# Substitutions in a minibinder against ClpS

The target is the ATP-dependent Clp protease adaptor ClpS from Bacteroidota.

Target sequence: MSSTTPLKQRKAKTIAAIPFYLMVYNDDINTFDYVIKTLMEVCGHELPQATQCTYLIHYKGSCSVKEGAYHELLPIKELLFSKGLCAGLST

Starting binder sequence: FNIGNDLEAAKMPLQAILAIYEMVRKELAETTDPEDRADLRAIIAEQEELLEFMRQKAIASGSPEALRAYEEYKRKFEEVKRKYPQ

Backbone model:
């Protein structure tokens, strides 16, 4: 596992300069209980937040479940994906 | 209340993938550092993998709306590739 960070000066990349949103999209496959549990475990939602997000995913098609930098969100998205949720990043 | 949701729901992930794809291809066109270019290309490859995942999902769903949404956004992907060809 590498912890080394380059010391080179770089102009800010567009990806690094804007906030991203971790989205979960409706898939009609996963149960409400499974989605709620997964959001709590992976995204750290408390029960009310996970429940509200699960409702929005099902009835409105999507919900933002976490916000942050692209590289911070990417592994969380991959974990949601590995658990069967339709997850992606958005601006 | 939920009029037209199947088509709009199918487009939401596709629209998100396309937005990042275009943003990163545009950035790549203005980037010369080889390490930065490699990072941007990795992000582009991820968006292409996600688009393929969306294709497989649309086929598995059997939904004509999902397939139409995929085909529409596939064409938009190809337009972005032509606009920013690398």
């Amino acid at each position: 596992m590498s912890s080394t960070t380059p010391l080179k000066q770089r102009k800010a990349k567009t990806i690094a300069a804007i906030p991203f949103y971790l989205m979960v999209y409706n898939d009609d496959i996963n149960t409400f209980d499974y989605v709620i549990k997964t959001l709590m475990e992976v995204c750290g939602h408390e029960l009310p937040q996970a429940t509200q997000c699960t409702y929005l995913i099902h009835y409105k098609g999507s919900c933002s479940v976490k916000e942050g930098a692209y590289h911070e969100l990417l592994p969380i998205k991959e974990l949601l994906f590995s658990k069967g949720l339709c997850a992606g990043l958005s601006t | 209340f939920n009029i037209g949701n199947d088509l709009e729901a199918a487009k939401m992930p596709l629209q998100a993938i396309l937005a990042i794809y275009e943003m990163v291809r545009k950035e790549l066109a203005e980037t010369t550092d080889p390490e930065d270019r490699a990072d941007l290309r990795a992000i582009i490859a991820e968006q292409e993998e996600l688009l393929e995942f969306m294709r497989q999902k649309a086929i598995a769903s059997g939904s004509p709306e999902a397939l139409r949404a995929y085909e529409e956004y596939k064409r938009k992907f190809e337009e972005v590739k032509r606009k920013y060809p690398q």

All structures and outcomes here are computed rather than measured, with each design judged on its predicted interface.

## Step 1: E35->M

E35->M leaves the ranking about where it is, so the starting design remains the template, the best design so far. In binder helix 2, E35 forms a salt bridge with target K8, whereas methionine finds no steady partner. Binder Q47 gains a hydrogen bond to target Y70 and binder L50 settles against target F81, which may offset the loss.

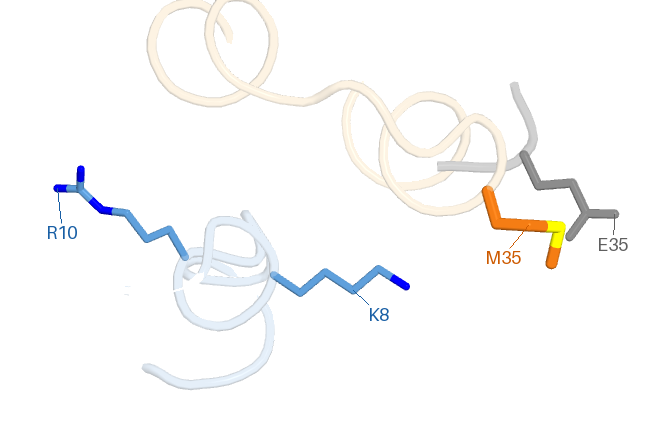
E35->M beside target K8 and R10, with the old side chain gray, the new one orange and target residues blue. The close-ups each come from a single predicted structure, whose polar contacts are dashed; only those that persist from model to model count as bonds in the text.

## Step 2: N5->K and E46->L

With N5->K and E46->L, the design ranks lower and is set aside. Binder N5, in the opening loop, has no steady contact. E46, in helix 2, hydrogen-bonds to target Y70 and pairs with target K77, though it lies near the like-charged target E78. Leucine can make neither bond, but the variant has no reliable placement, so the cause is unresolved.

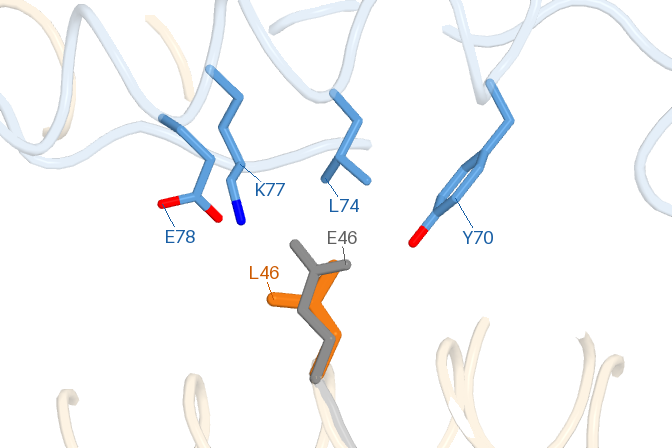
E46->L laid onto the earlier pose, with target Y70, L74, K77 and E78.

## Step 3: M12->Q and A66->K

The pair M12->Q and A66->K ranks far higher and becomes the template. In binder helix 1, M12 rests on target G61. Glutamine instead lies against target Y25 and hydrogen-bonds to target S62 and the K60 backbone. Binder E46 also gains contact with target L74. Position 66, in helix 3, has no steady contact before or after, so an amide suited to a polar patch is the likelier explanation, though neither substitution is tested alone.

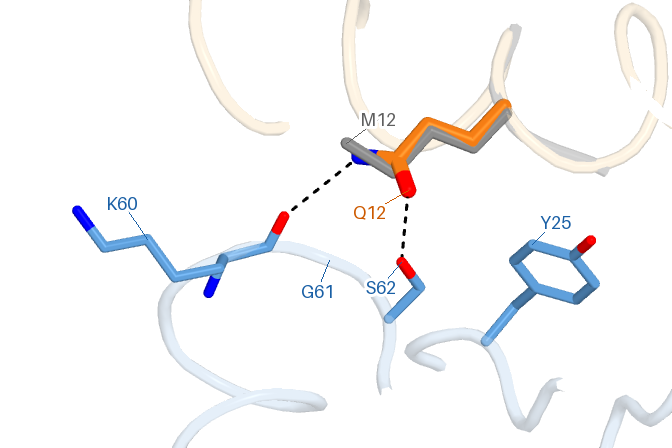
M12->Q among target Y25, K60, G61 and S62.

## Step 4: A9->G

A9->G ranks far lower and is not kept. Binder A9, in helix 1, only grazes target G61, yet the glycine variant cannot be placed with confidence. So small a contact hardly explains the drop. Glycine may loosen the helix, at a cost that could depend on the rest of the interface.

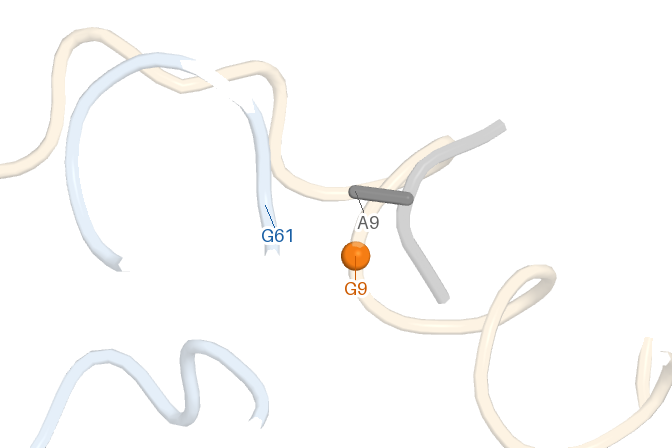
A9->G next to target G61.

## Step 5: D6->L and M23->L

Together, D6->L and M23->L put the design far lower than the template. Both sit in binder helix 1, with D6 near the like-charged target D28 and M23 nestled among target T14, I18, F20 and T91. No dependable pose emerges. Branched leucine may fit that site less well than flexible methionine, but the substitution at position 6 could also be responsible.

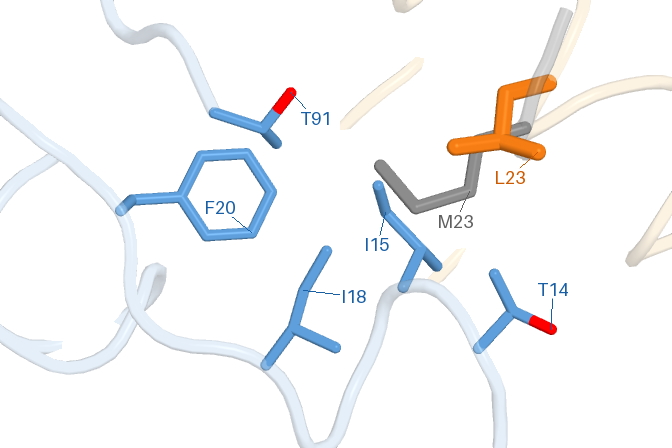
M23->L with target T14, I15, I18, F20 and T91.

## Step 6: M23->F and L40->H

The variant with M23->F and L40->H also ranks far lower, and the template stands. A rigid ring replaces binder M23 in its site by target I18 and F20, while a more polar side chain replaces L40, in helix 2, which brushes target I15. The pose is again uncertain. Both replacements of M23 are consistent with a preference for methionine, although each comes with another substitution.

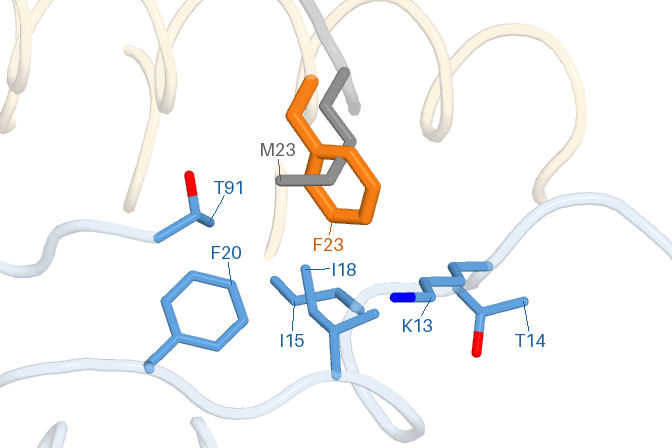
M23->F with target K13, T14, I15, I18, F20 and T91.

## Step 7: E30->M and F53->L

Combining E30->M with F53->L gives a much lower rank, and both are dropped. Binder position 30, in helix 1, goes from no steady contact to a backbone hydrogen bond with target R10. In helix 2, L53 still meets target F81, as F53 does. However, binder M23 loses target T14, and binder K57 loses its hydrogen bond to the target N26 backbone. An aromatic ring may suit F81 better, but the pair leaves this open.

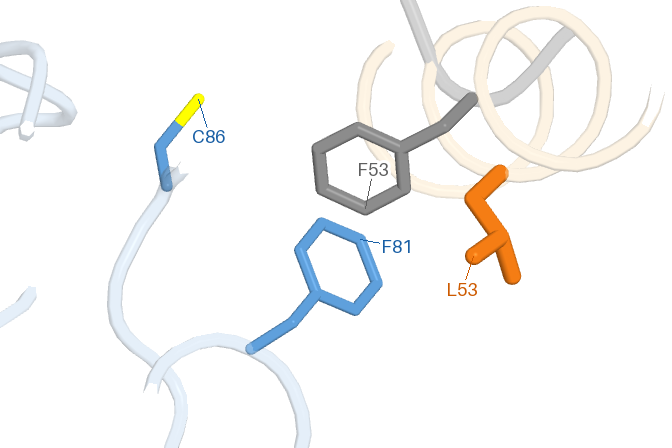
F53->L beside target F81 and C86.

## Step 8: E27->A

On its own, E27->A ranks far lower and is discarded. Binder E27, in helix 1, lies against target A12 and T14 and hydrogen-bonds to the K13 backbone. Alanine keeps none of this, and binder M23 loses target T14, although binder L40 gains target I15. The position seems to need more reach or polarity than a methyl group offers.

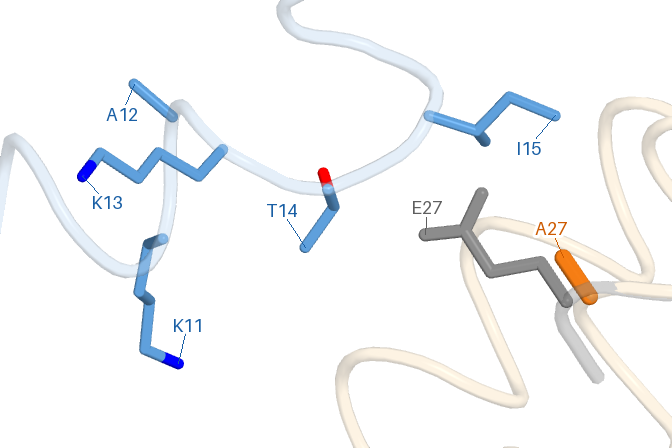
E27->A along target K11, A12, K13, T14 and I15.

## Step 9: A16->N and D33->Q

A16->N with D33->Q lands far lower, leaving the template unchanged. Binder A16, in helix 1, sits against target S90, and D33, in a binder loop, forms a salt bridge with target K8. The variant has no trustworthy pose. Asparagine may be awkward to bury, and glutamine removes the charge that pairs with K8, so either could contribute.

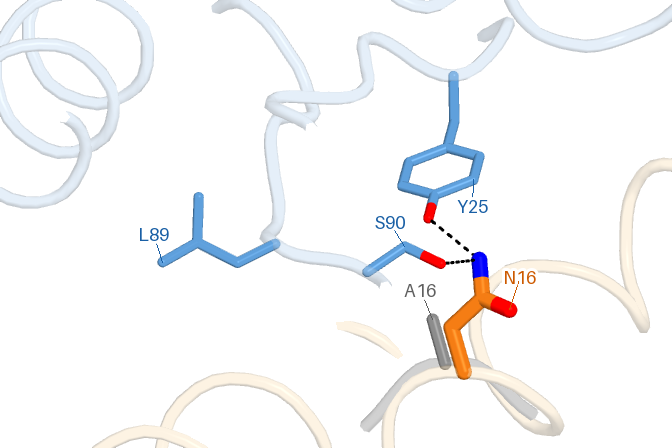
A16->N near target Y25, L89 and S90.

## Step 10: E27->D and I43->L

The design carrying E27->D and I43->L ranks far lower and is not retained. The shorter D27 loses the contacts with target A12, K13 and T14, while L43, in binder helix 2, keeps target Y70 but loses I15. The pose shifts: binder Q12 leaves target Y25 and the K60 backbone, and binder A16 leaves target S90. Binder A16 and I17 now meet target Y25, and binder D39 meets target I15. Conserving charge and hydrophobicity does not guarantee the same fit.

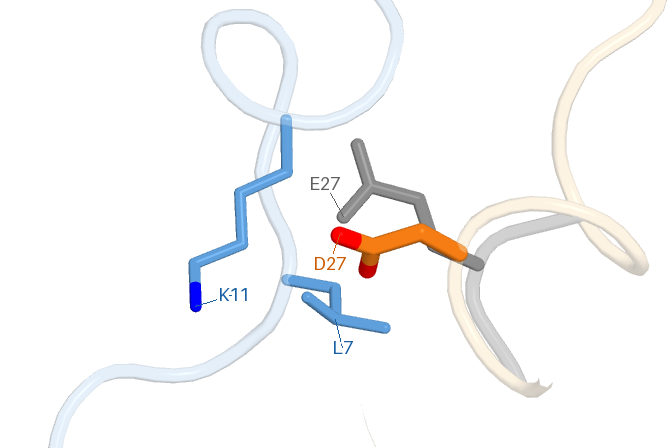
E27->D with target L7 and K11, the old binder laid onto the new pose.

## Step 11: A9->G and L50->D

A9->G plus L50->D ranks higher, and both enter the template. Binder G9 lightly contacts target Y25 and N26 as well as G61. In helix 2, L50 only skims target F81, A87 and G88, whereas D50 forms a salt bridge with target K77, taking over from binder E46. Binder N5 gains a backbone hydrogen bond with target H58 and contact with K60, and binder K66 pairs with target D28. Binder I20 loses target S90, and E46 loses target L74.

Since A9->G alone ranks far lower on the same template, L50->D makes the difference when glycine is present, plausibly by turning a marginal nonpolar contact into a charge pair. Whether glycine adds anything is unknown.

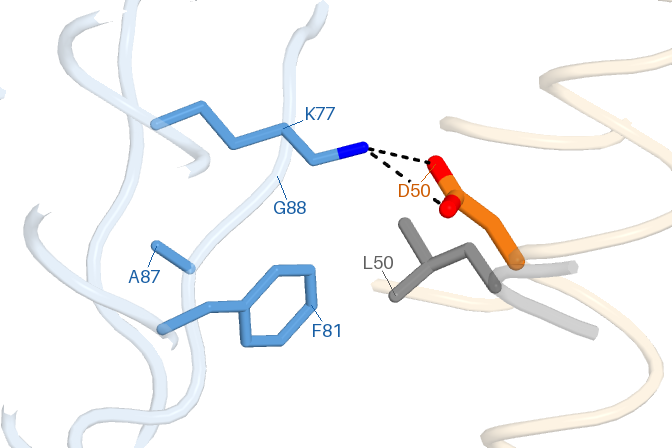
L50->D with target K77, F81, A87 and G88.

## Step 12: D36->A

D36->A ranks about level with the template and is not adopted. Binder D36, in helix 2, has a salt bridge with target K8, while alanine has no steady contact. The bridge from binder K66 to target D28 also disappears. Neither pairing appears essential, perhaps because water competes well for surface charges.

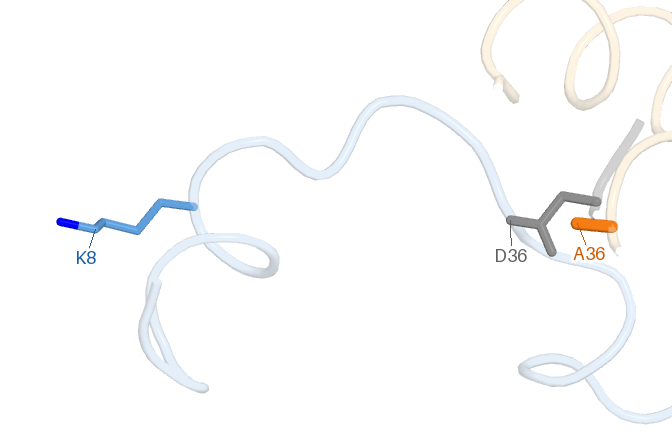
D36->A beside target K8.

## Step 13: P13->M

With P13->M the design ranks higher and becomes the new template. In binder helix 1, proline contacts target Y25, and methionine keeps that contact while reaching target C86. Binder D6, I20 and E46 gain packing with target D27, S90 and L74, respectively, while binder N5 loses target K60 and binder K66 loses target D28. The longer nonpolar side chain probably covers this patch better, and removing proline may also steady the helix.

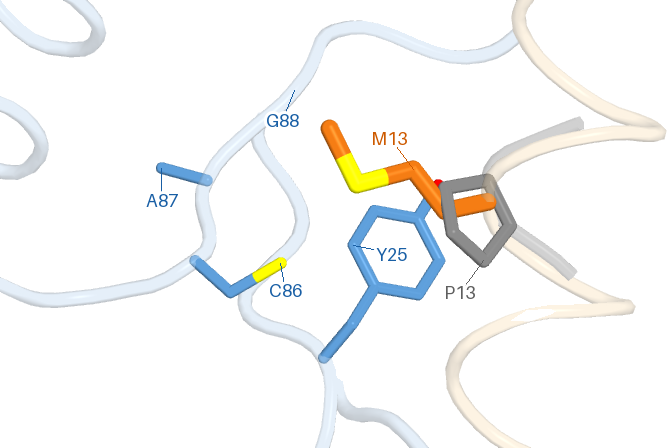
P13->M among target Y25, C86, A87 and G88.

## Step 14: A16->M and E27->L

A16->M and E27->L together rank far lower, and neither is kept. Binder M16 retains the contact with target S90. E27 hydrogen-bonds to the backbone of target K13, T14 and I15, whereas leucine merely grazes I15. Binder N5 trades target N26 for Y59, and binder I20 and M23 lose target S90 and T14, respectively. A nonpolar residue facing exposed backbone is a plausible cause, as with E27->A, though added bulk at position 16 may contribute.

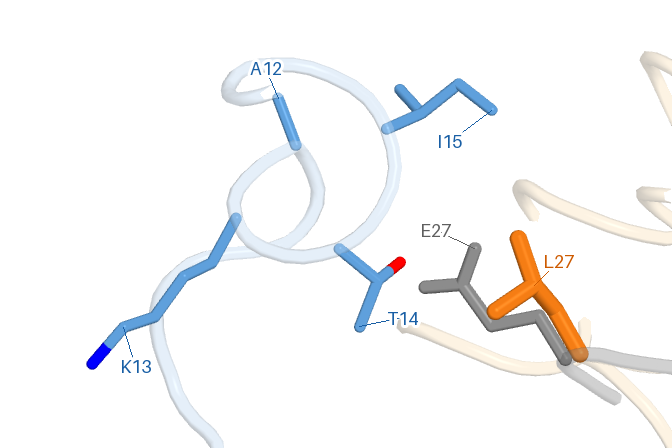
E27->L along target A12, K13, T14 and I15.

## Step 15: D50->W and K57->D

Introducing D50->W and K57->D sends the rank far lower, so the template stays. In binder helix 2, D50 pairs with target K77, while K57 pairs with target D27 and rests on C86. The variant adopts a different pose, with W50 against target L56 and D57 just reaching target Y55. Losing the complementary charges, and placing an acid opposite target D27, probably disfavors the original arrangement.

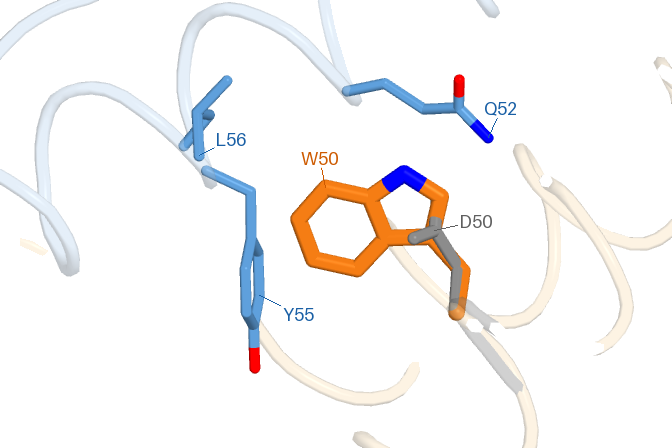
D50->W with target Q52, Y55 and L56, the old binder laid onto the new pose.

## Step 16: E27->R and D36->E

The rank is essentially unchanged by E27->R and D36->E, which are not carried forward. Binder R27 gives up glutamate's hydrogen bonds to the target backbone, and position 36 loses its packing with target K11. Both new side chains only brush target T14. Binder L40 gains target I15, and binder M23 loses T14. These contacts do not explain the tolerance, but they suggest that the E27 hydrogen bonds are not always required.

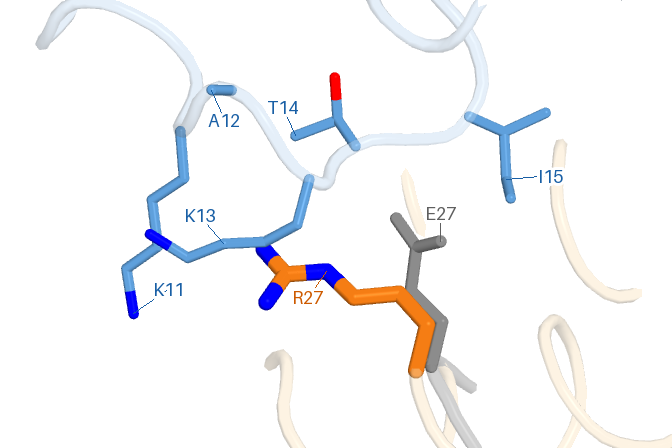
E27->R along target K11, A12, K13, T14 and I15.

## Step 17: F53->Y

F53->Y ranks on a par with the template, which keeps phenylalanine. Tyrosine holds on to target F81 but not C86. Binder N5 exchanges target N26 for Y59, and binder M23 loses target T14. Set beside the leucine variant in step 7, this is consistent with a preference for an aromatic ring, with no evident benefit from the hydroxyl.

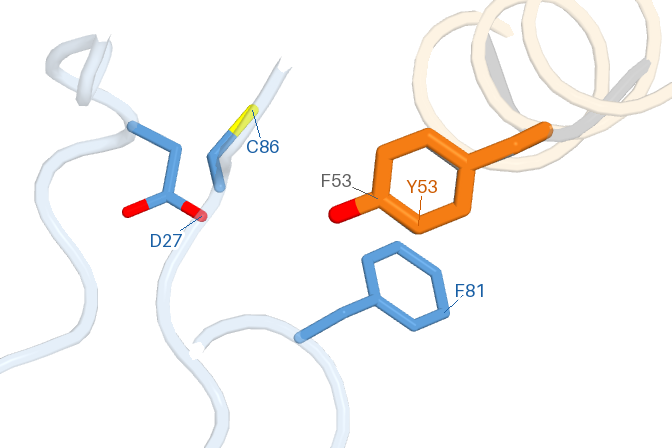
F53->Y near target D27, F81 and C86.

## Step 18: E46->L

Made alone, E46->L ranks about the same and is not adopted. Leucine keeps the contact with target L74 but loses the hydrogen bond to Y70. Binder N5, I20 and I43 lose contacts with target N26, S90 and H71, respectively. This might implicate N5->K in step 2, but binder D50 now pairs with target K77, so E46 may simply have become dispensable.

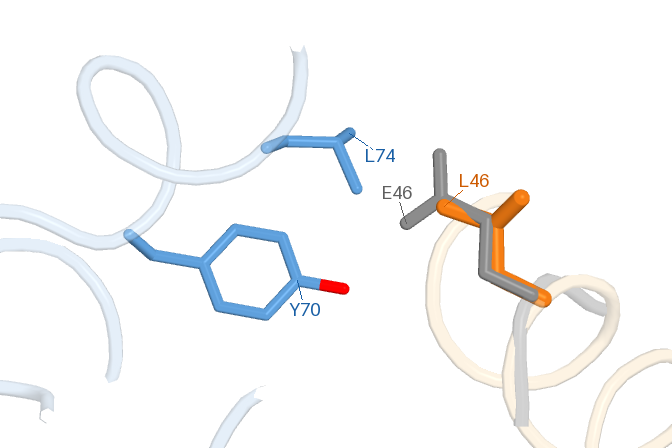
E46->L beside target Y70 and L74.

## The resulting design

The best design is the template from step 13, carrying A9->G, M12->Q, P13->M, L50->D and A66->K. It ranks far higher than the start, and its interface is predicted with confidence.

Final sequence: FNIGNDLEGAKQMLQAILAIYEMVRKELAETTDPEDRADLRAIIAEQEEDLEFMRQKAIASGSPEKLRAYEEYKRKFEEVKRKYPQ

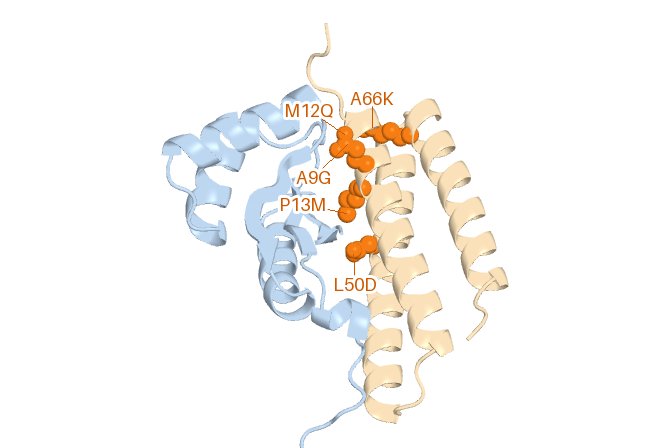
The whole complex, with the target pale blue, the binder pale orange and side chains that differ from the start as orange spheres.

## What ClpS wants from a binder

Along binder helix 1, the predictions favor glutamine at 12, hydrogen-bonding to target S62 and the K60 backbone, and methionine at 13, spanning target Y25 and C86. Only the methionine's benefit is shown by a single substitution. Binder A16, I20, M23 and V24 continue a nonpolar face toward target S90, F20 and I15. Position 27 appears to suit a long, charged side chain: glutamate reaches the target backbone at K13 to I15, and arginine is tolerated alongside D36->E.

Along helix 2, they favor isoleucine at 43 between target I15 and Y70, an acid at 50 facing target K77, an aromatic ring at 53 against target F81, and a base at 57 facing target D27. Individual salt bridges from binder 35 or 36 to target K8 seem optional, and position 46 accepts leucine in the final template.

The predictions argue against alanine at binder 27 and against glycine at 9 without D50. On the weaker evidence of paired substitutions, they also disfavor aspartate or leucine at 27, leucine or phenylalanine at 23, larger residues at 16, leucine at 53, and giving up the complementary charges at 50 and 57.